# Designing an antibody against a Gluconobacter helix-turn-helix regulator

The surface this antibody Fv covers, on a helix-turn-helix transcriptional regulator from Gluconobacter, runs from helices across short strands to a loop. It mixes aromatic and aliphatic side chains with positively charged ones.

Target sequence: MGEALEQLLTAQEVADKLRTTPSNLYRKIKAGKFPAPIQLSIRCVRWRESDVVEWLNNLPTSVPSEADLELA

Starting design: VH: QVQLVQSGAEVKKPGSSVKVSCKASGGNFDDYIIHWVRQAPGQGLEWMGGILPIFDRTDYNQRFKGRVTITADESTSTAYMELSSLRSEDTAVYYCARDPAVTDHEHGLDYWGQGTLVTVSS VL: DIVMTQTPLSLSVTPGQPASISCRSSQSLLGSDGKNELHWYLQKPGQSPQLLIYFASNRYSGVPDRFSGSGSGTDFTLKISRVEAEDVGVYYCMQTVGIIVTFGQGTKLEIK

Binder residues are marked HC (heavy chain) or LC (light chain), and unmarked residues belong to the target. Numbering is sequential along each chain. All structures and changes in binding described here are computed predictions, not measurements.

## The strand at Gln39 and the helix at Tyr26

Variant 1. HC Phe55 rests against Tyr26, Ile29, Pro37 and Gln39. HC Val102 contacts Tyr26 and Val45, and HC Asp104 grazes Thr21 and Pro22. What do HC F55Y, V102F and D104Q do?

Result: The variant ranks lower than the start, which is kept. It cannot be placed reliably on the target, so contacts offer no explanation.

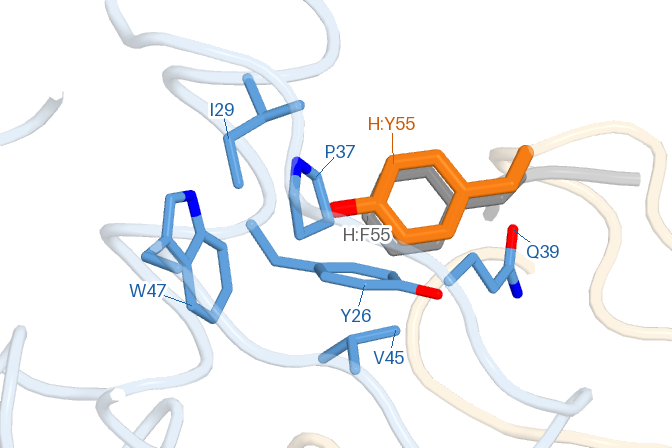
HC F55Y with Tyr26, Ile29, Pro37 and Gln39, showing the old side chain in gray, the new in orange and target residues in blue. Throughout, dashed lines are the polar contacts of just the one model drawn; the text follows the consensus of the predictions, so the two can differ.

Variant 2. HC Arg57 lies along Gln39, Ser41 and Ile42 and hydrogen-bonds to the Gln39 backbone, while HC Glu106 has no lasting contact. How do HC R57K and E106R fare?

Result: Predicted affinity increases, and both edits carry forward. HC Lys57 keeps the packing but loses the hydrogen bond, and HC Arg106 sits near the like-charged Arg43. These contacts do not explain the gain.

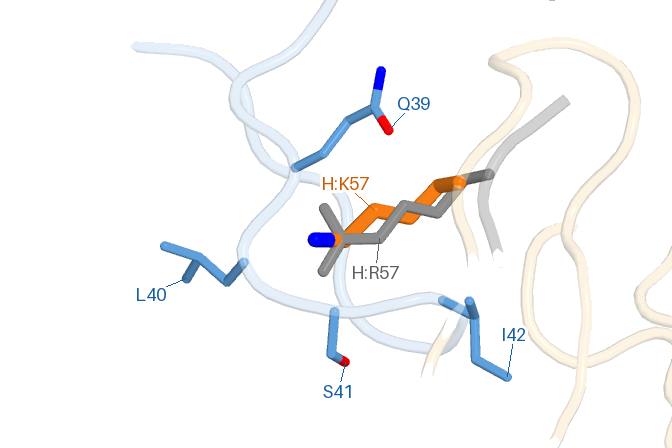
HC R57K beside Gln39, Leu40, Ser41 and Ile42.

## The Ile42–Arg43 loop and the patch around Pro22

Variant 3. HC Lys57 contacts Gln39, Ser41 and Ile42, HC Asp104 skims Thr21 to Ser23, and LC Glu37 forms a salt bridge with Arg43. What follows from HC K57M, HC D104Y and LC E37Q?

Result: This is a predicted loss, and the edits are dropped. HC Met57 keeps the same neighbours and HC Tyr104 meets Gln12 and Pro22, but LC Gln37 hardly reaches Arg43. The missing salt bridge is a plausible cause.

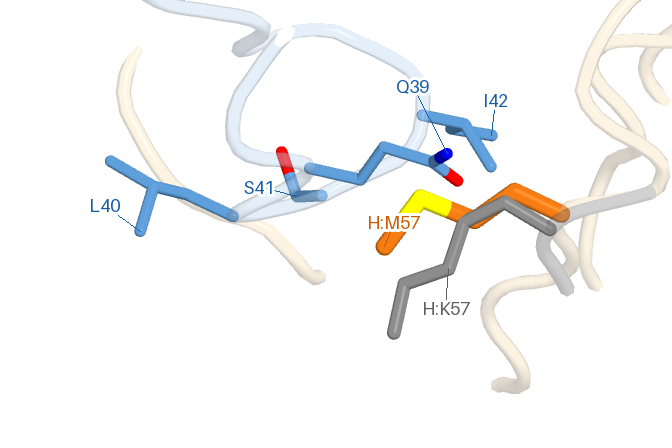
HC K57M with Gln39, Leu40, Ser41 and Ile42.

Variant 4. HC Leu52 touches Ile42, HC Val102 meets Tyr26 through packing and a backbone hydrogen bond, and HC Asp104 brushes Thr21 to Ser23. What about HC L52V, V102Y and D104Y?

Result: The set is predicted to be harmful and is discarded. HC Val52 still touches Ile42, and HC Tyr104 reaches Gln12. HC Tyr102 contacts Tyr26, Arg43 and Val45, trading its bond to Tyr26 for one to the Ile42 backbone. Aromatic bulk may fit poorly here despite the added contacts.

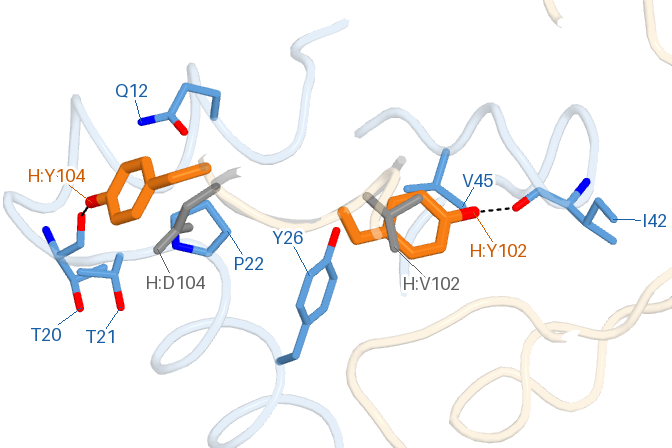
HC V102Y and D104Y with Gln12, Pro22, Tyr26, Ile42 and Val45.

Variant 5. HC His35 lies at the fringe of Ile42 and Arg43, as HC Asp104 does at Thr21 to Ser23. How do HC H35W and D104S compare?

Result: The variant ranks lower and is set aside. HC Trp35 presses on Arg43, while HC Ser104 has no stable partner. Crowding near Arg43 or the lost negative charge might be responsible.

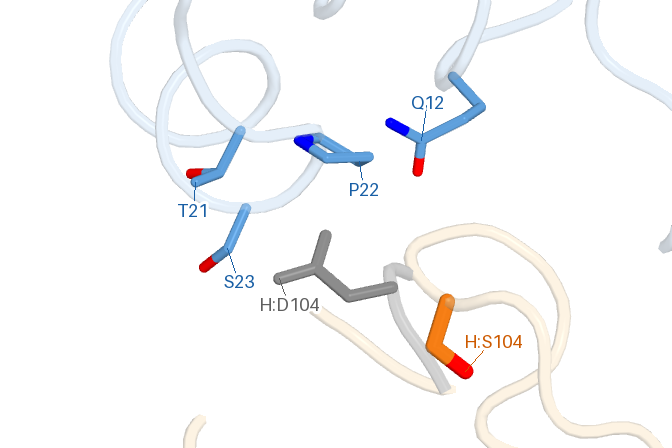
HC D104S near Gln12, Thr21, Pro22 and Ser23.

Variant 6. HC Gly50 grazes Ile42, HC Lys57 lies along Gln39, Ser41 and Ile42, and HC Ala101 just reaches Arg43. What comes of HC G50A, K57E and A101D?

Result: The predicted loss is large, and nothing is kept. No dependable pose emerges, leaving the cause unknown.

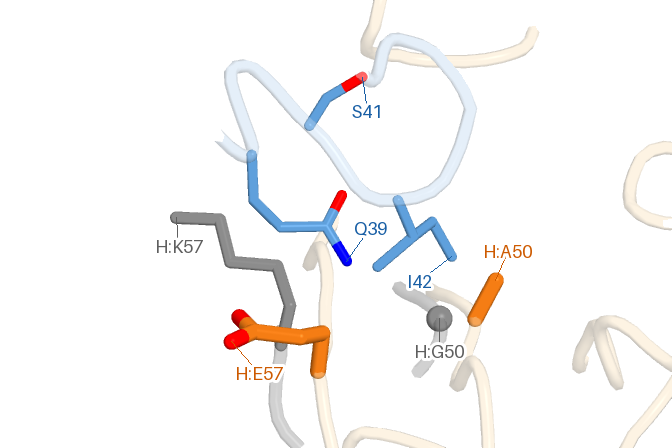
HC K57E and G50A with Gln39, Ser41 and Ile42.

Variant 7. HC Lys57 still contacts Gln39, Ser41 and Ile42. HC Thr58 only brushes Ile42, as HC Asp104 does Thr21 to Ser23. What do HC K57G, T58I and D104E bring?

Result: The variant ranks higher and becomes the best design so far. HC Glu104 packs against Pro22 and hydrogen-bonds to the side chain and backbone of Ser23. HC Gly57 and HC Ile58 make little contact, but the HC Phe55 backbone gains a hydrogen bond to Gln39. Glutamate's longer reach and the room left by glycine may both help in this pose.

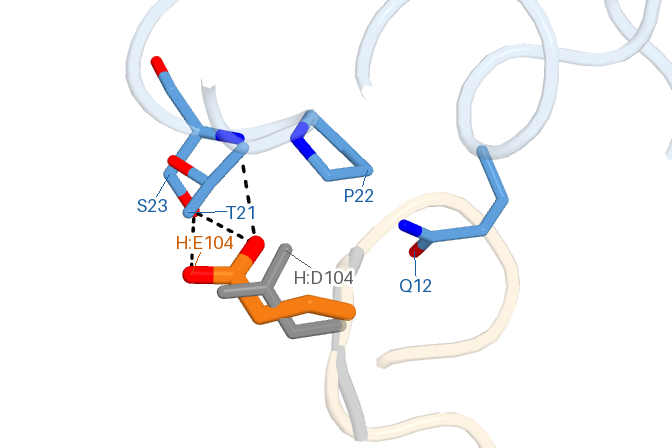
HC D104E with Gln12, Thr21, Pro22 and Ser23.

## The Tyr26 patch and its neighbours

Variant 8. HC Phe55 nestles among Tyr26, Ile29, Pro37, Gln39 and Val45, and HC Val102 touches Tyr26, Arg43 and Val45. What happens with HC F55L and V102W?

Result: Predicted affinity decreases sharply, so both edits are dropped. HC Leu55 holds Pro37 and Gln39 but loses Tyr26, Ile29 and Val45. HC Trp102 contacts Tyr26 and Val45, and HC Glu104 leaves Pro22. Leucine probably underfills this hydrophobic patch, while tryptophan may shift its own loop.

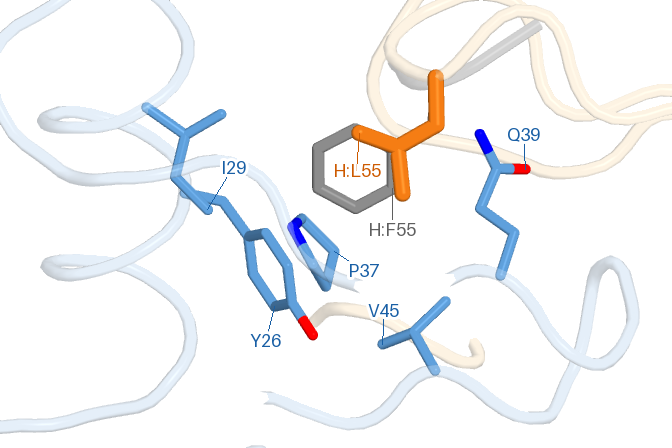
HC F55L with Tyr26, Ile29, Pro37, Gln39 and Val45.

Variant 9. Only light contacts link HC Gly57 to Gln39 and Ile42, HC Ile58 to Ile42, and HC Thr103 to Pro22 and Ser23. How do HC G57R, I58T and T103P fare?

Result: The variant is less likely to bind, by the model, and is not kept. HC Arg57 hydrogen-bonds to the Gln39 and Leu40 backbones, while HC Thr58 and HC Pro103 touch little. The HC Val102 backbone loses its bond to Tyr26, suggesting that the adjacent proline constrains the loop unfavorably.

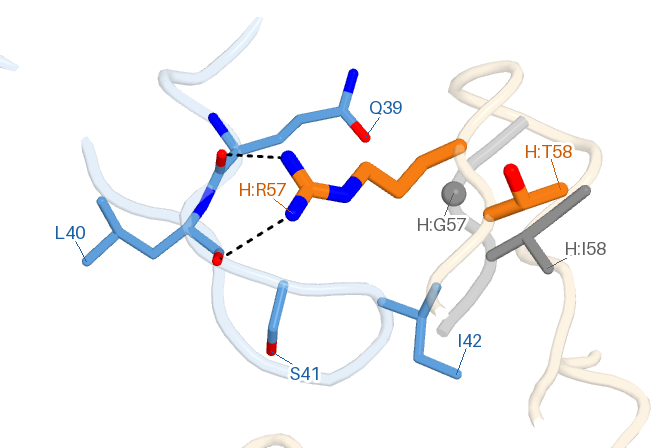
HC G57R and I58T beside Gln39, Leu40, Ser41 and Ile42.

## Around Lys30, Arg43 and Arg46

Variant 10. HC Asp30 forms a salt bridge with Lys30, as HC Asp99 does with Arg43, and HC Asp59 hydrogen-bonds to the Ile42 backbone. What is the effect of HC D30Q, D59E and D99E?

Result: The set is predicted to be very harmful and is discarded. HC Gln30 replaces its salt bridge with a hydrogen bond, HC Glu59 loses the backbone bond, and HC Glu99 still pairs with Arg43. HC Phe55 also loses its bond to Gln39. Side-chain length seems to matter near Ile42, even when charge is conserved.

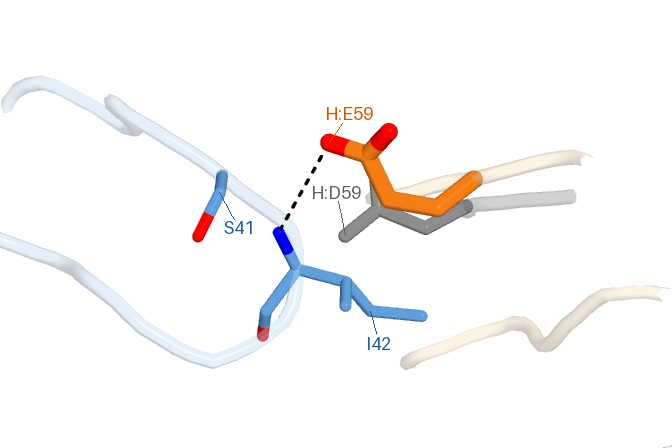
HC D59E with Ser41 and Ile42.

Variant 11. HC Phe55 fills the patch around Tyr26 and Val45, LC Glu37 pairs with Arg43, and LC Ile99 touches Ser41. What do HC F55Y, LC E37Y and LC I99Y do?

Result: The variant ranks far lower and is dropped. LC Tyr37 scarcely contacts Arg43, HC Tyr55 loses Val45, and LC Tyr99 stays on Ser41. As in variant 3, the broken salt bridge is a likely contributor, though it is not isolated.

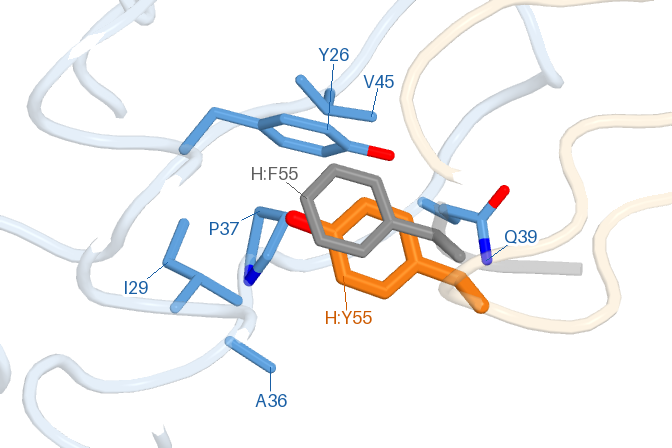
HC F55Y among Tyr26, Ile29, Pro37, Gln39 and Val45.

Variant 12. HC Ile58 grazes Ile42, HC Thr103 skims Pro22 and Ser23, and HC Leu109 has no persistent target contact. What follows from HC I58T, T103E and L109F?

Result: This is a predicted gain, and all three edits carry forward. HC Glu103 forms a salt bridge with Arg46, while HC Thr58 and HC Phe109 add no contacts. Nearby, HC Glu104 reaches Gln12 and HC Arg106 bonds to the Arg43 backbone. The new charge pair is a plausible reason, but the edits cannot be separated.

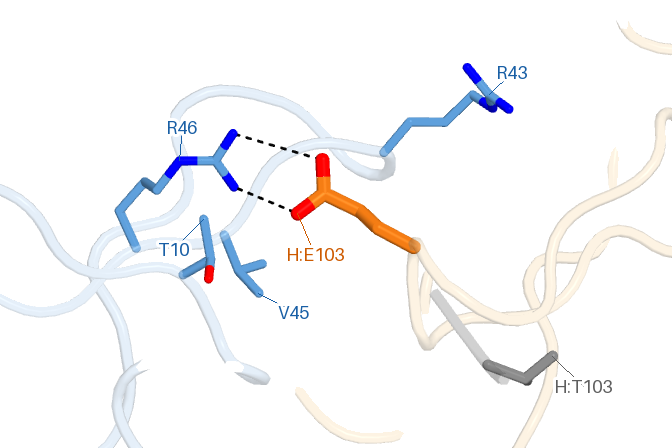
HC T103E with Thr10, Arg43, Val45 and Arg46, the unedited binder overlaid on the variant's pose.

Variant 13. HC Asp30 now only brushes Arg27 and Lys30, as HC Gly57 does Gln39 and Ile42. How do HC D30Q and G57N compare?

Result: Predicted affinity decreases, and neither edit stays. HC Gln30 grazes Tyr26 and Lys30. HC Asn57 touches Ile42 and hydrogen-bonds to Gln39, while the HC Phe55 backbone loses its own bond there. That exchange, or removing an acid near basic residues, may be the cost.

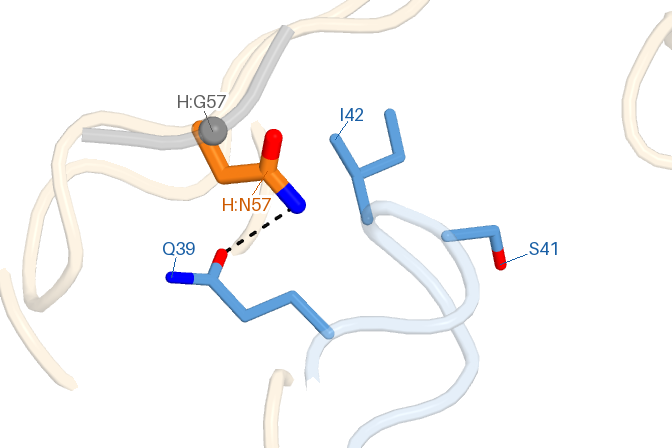
HC G57N with Gln39, Ser41 and Ile42.

## The stretch from Ser41 to Arg43

Variant 14. HC Glu104 rests on Gln12 and LC Ile99 on Ser41, while LC Thr96 holds Arg43 by packing and a backbone hydrogen bond. What about HC E104S, LC T96E and LC I99Y?

Result: The set is predicted to be harmless, ranking about the same, and the best design so far stands. HC Ser104 makes only faint contact, whereas LC Glu96 and LC Tyr99 preserve the earlier interactions. A backbone bond can plausibly survive a side-chain swap, though opposing effects could also cancel.

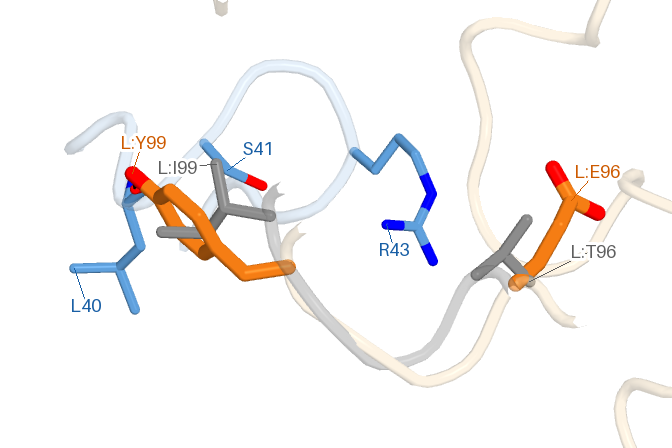
LC I99Y and T96E with Leu40, Ser41 and Arg43.

Variant 15. HC Ile33 lies against Ile42 and Arg43, and HC Asp99 pairs with Arg43. What comes of HC I33E and D99K?

Result: The variant is much less likely to bind, by the model, and is discarded. Both new side chains touch Arg43, but HC Glu33 loses Ile42 and HC Lys99 cannot form the salt bridge. HC Glu103 also parts from Arg46. Like-charge repulsion and lost hydrophobic contact probably combine.

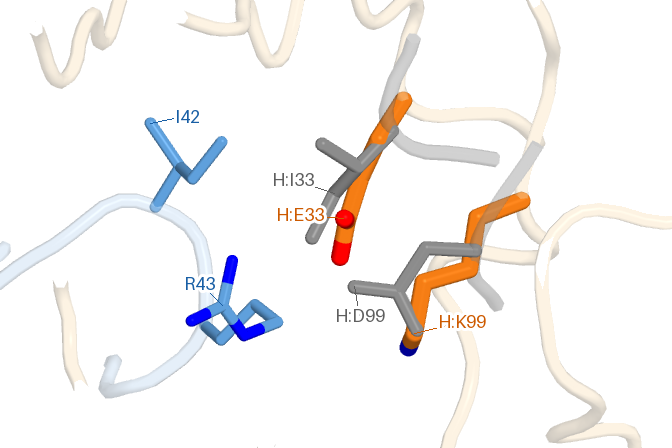
HC I33E and D99K beside Ile42 and Arg43.

Variant 16. HC Asp30 skims Arg27 and Lys30, HC Asp59 bonds to the Ile42 backbone, and HC Arg106 bonds to that of Arg43. What do HC D30K, D59R and R106Y do?

Result: They give a large predicted loss and are dropped. The pose is too uncertain to interpret, though replacing acids with bases may repel this positively charged surface.

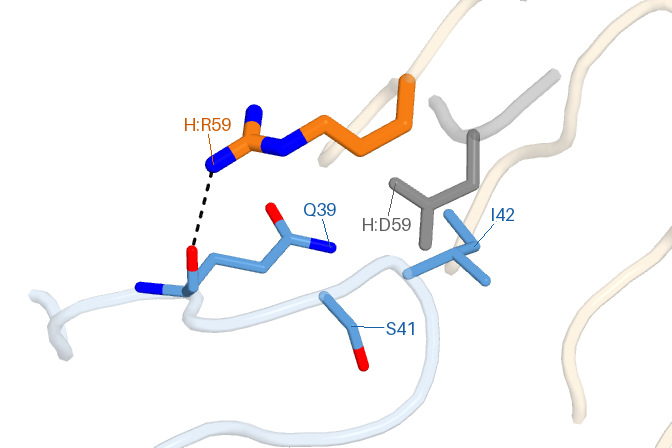
HC D59R with Gln39, Ser41 and Ile42.

## The whole interface

Variant 12 is the best design overall, with predicted binding far above the start. It carries HC R57G, T103E, D104E, E106R and L109F, with the light chain unchanged.

Final design: VH: QVQLVQSGAEVKKPGSSVKVSCKASGGNFDDYIIHWVRQAPGQGLEWMGGILPIFDGTDYNQRFKGRVTITADESTSTAYMELSSLRSEDTAVYYCARDPAVEEHRHGFDYWGQGTLVTVSS VL: DIVMTQTPLSLSVTPGQPASISCRSSQSLLGSDGKNELHWYLQKPGQSPQLLIYFASNRYSGVPDRFSGSGSGTDFTLKISRVEAEDVGVYYCMQTVGIIVTFGQGTKLEIK

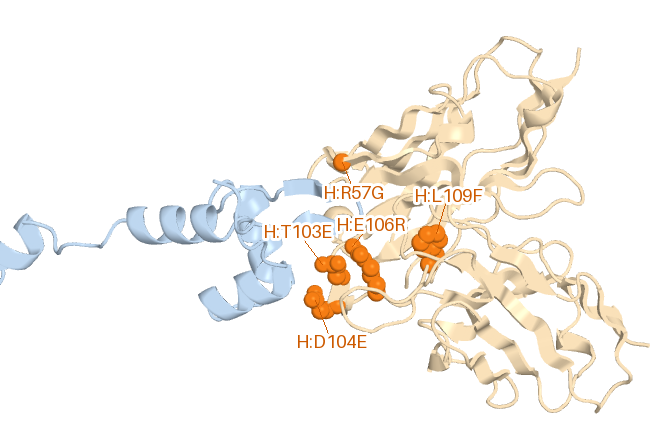
The final complex, with the target pale blue, the binder pale orange and side chains that differ from the start as orange spheres.

Because every variant combines edits, preferences at single positions are inferences. The predictions favor acids facing the target's basic residues: HC Asp99 and LC Glu37 at Arg43, and HC Glu103 at Arg46. HC Asp31 and HC Glu74, never edited, pair with Arg27 and Lys30 respectively.

For packing, they favor phenylalanine at HC 55 and a compact valine at HC 102 around Tyr26, with aliphatic HC Ile33 and HC Leu52 against Ile42. A short aspartate at HC 59 suits the Ile42 backbone, and glycine suffices at HC 57. HC 104, LC 96 and LC 99 appear more tolerant in the final design.

The predictions argue against removing Arg43's acidic partners, lengthening HC Asp59, replacing HC Phe55, or putting large aromatics at HC 102. Nor do they reward negative charge everywhere: they favor acids placed within reach of a suitable partner.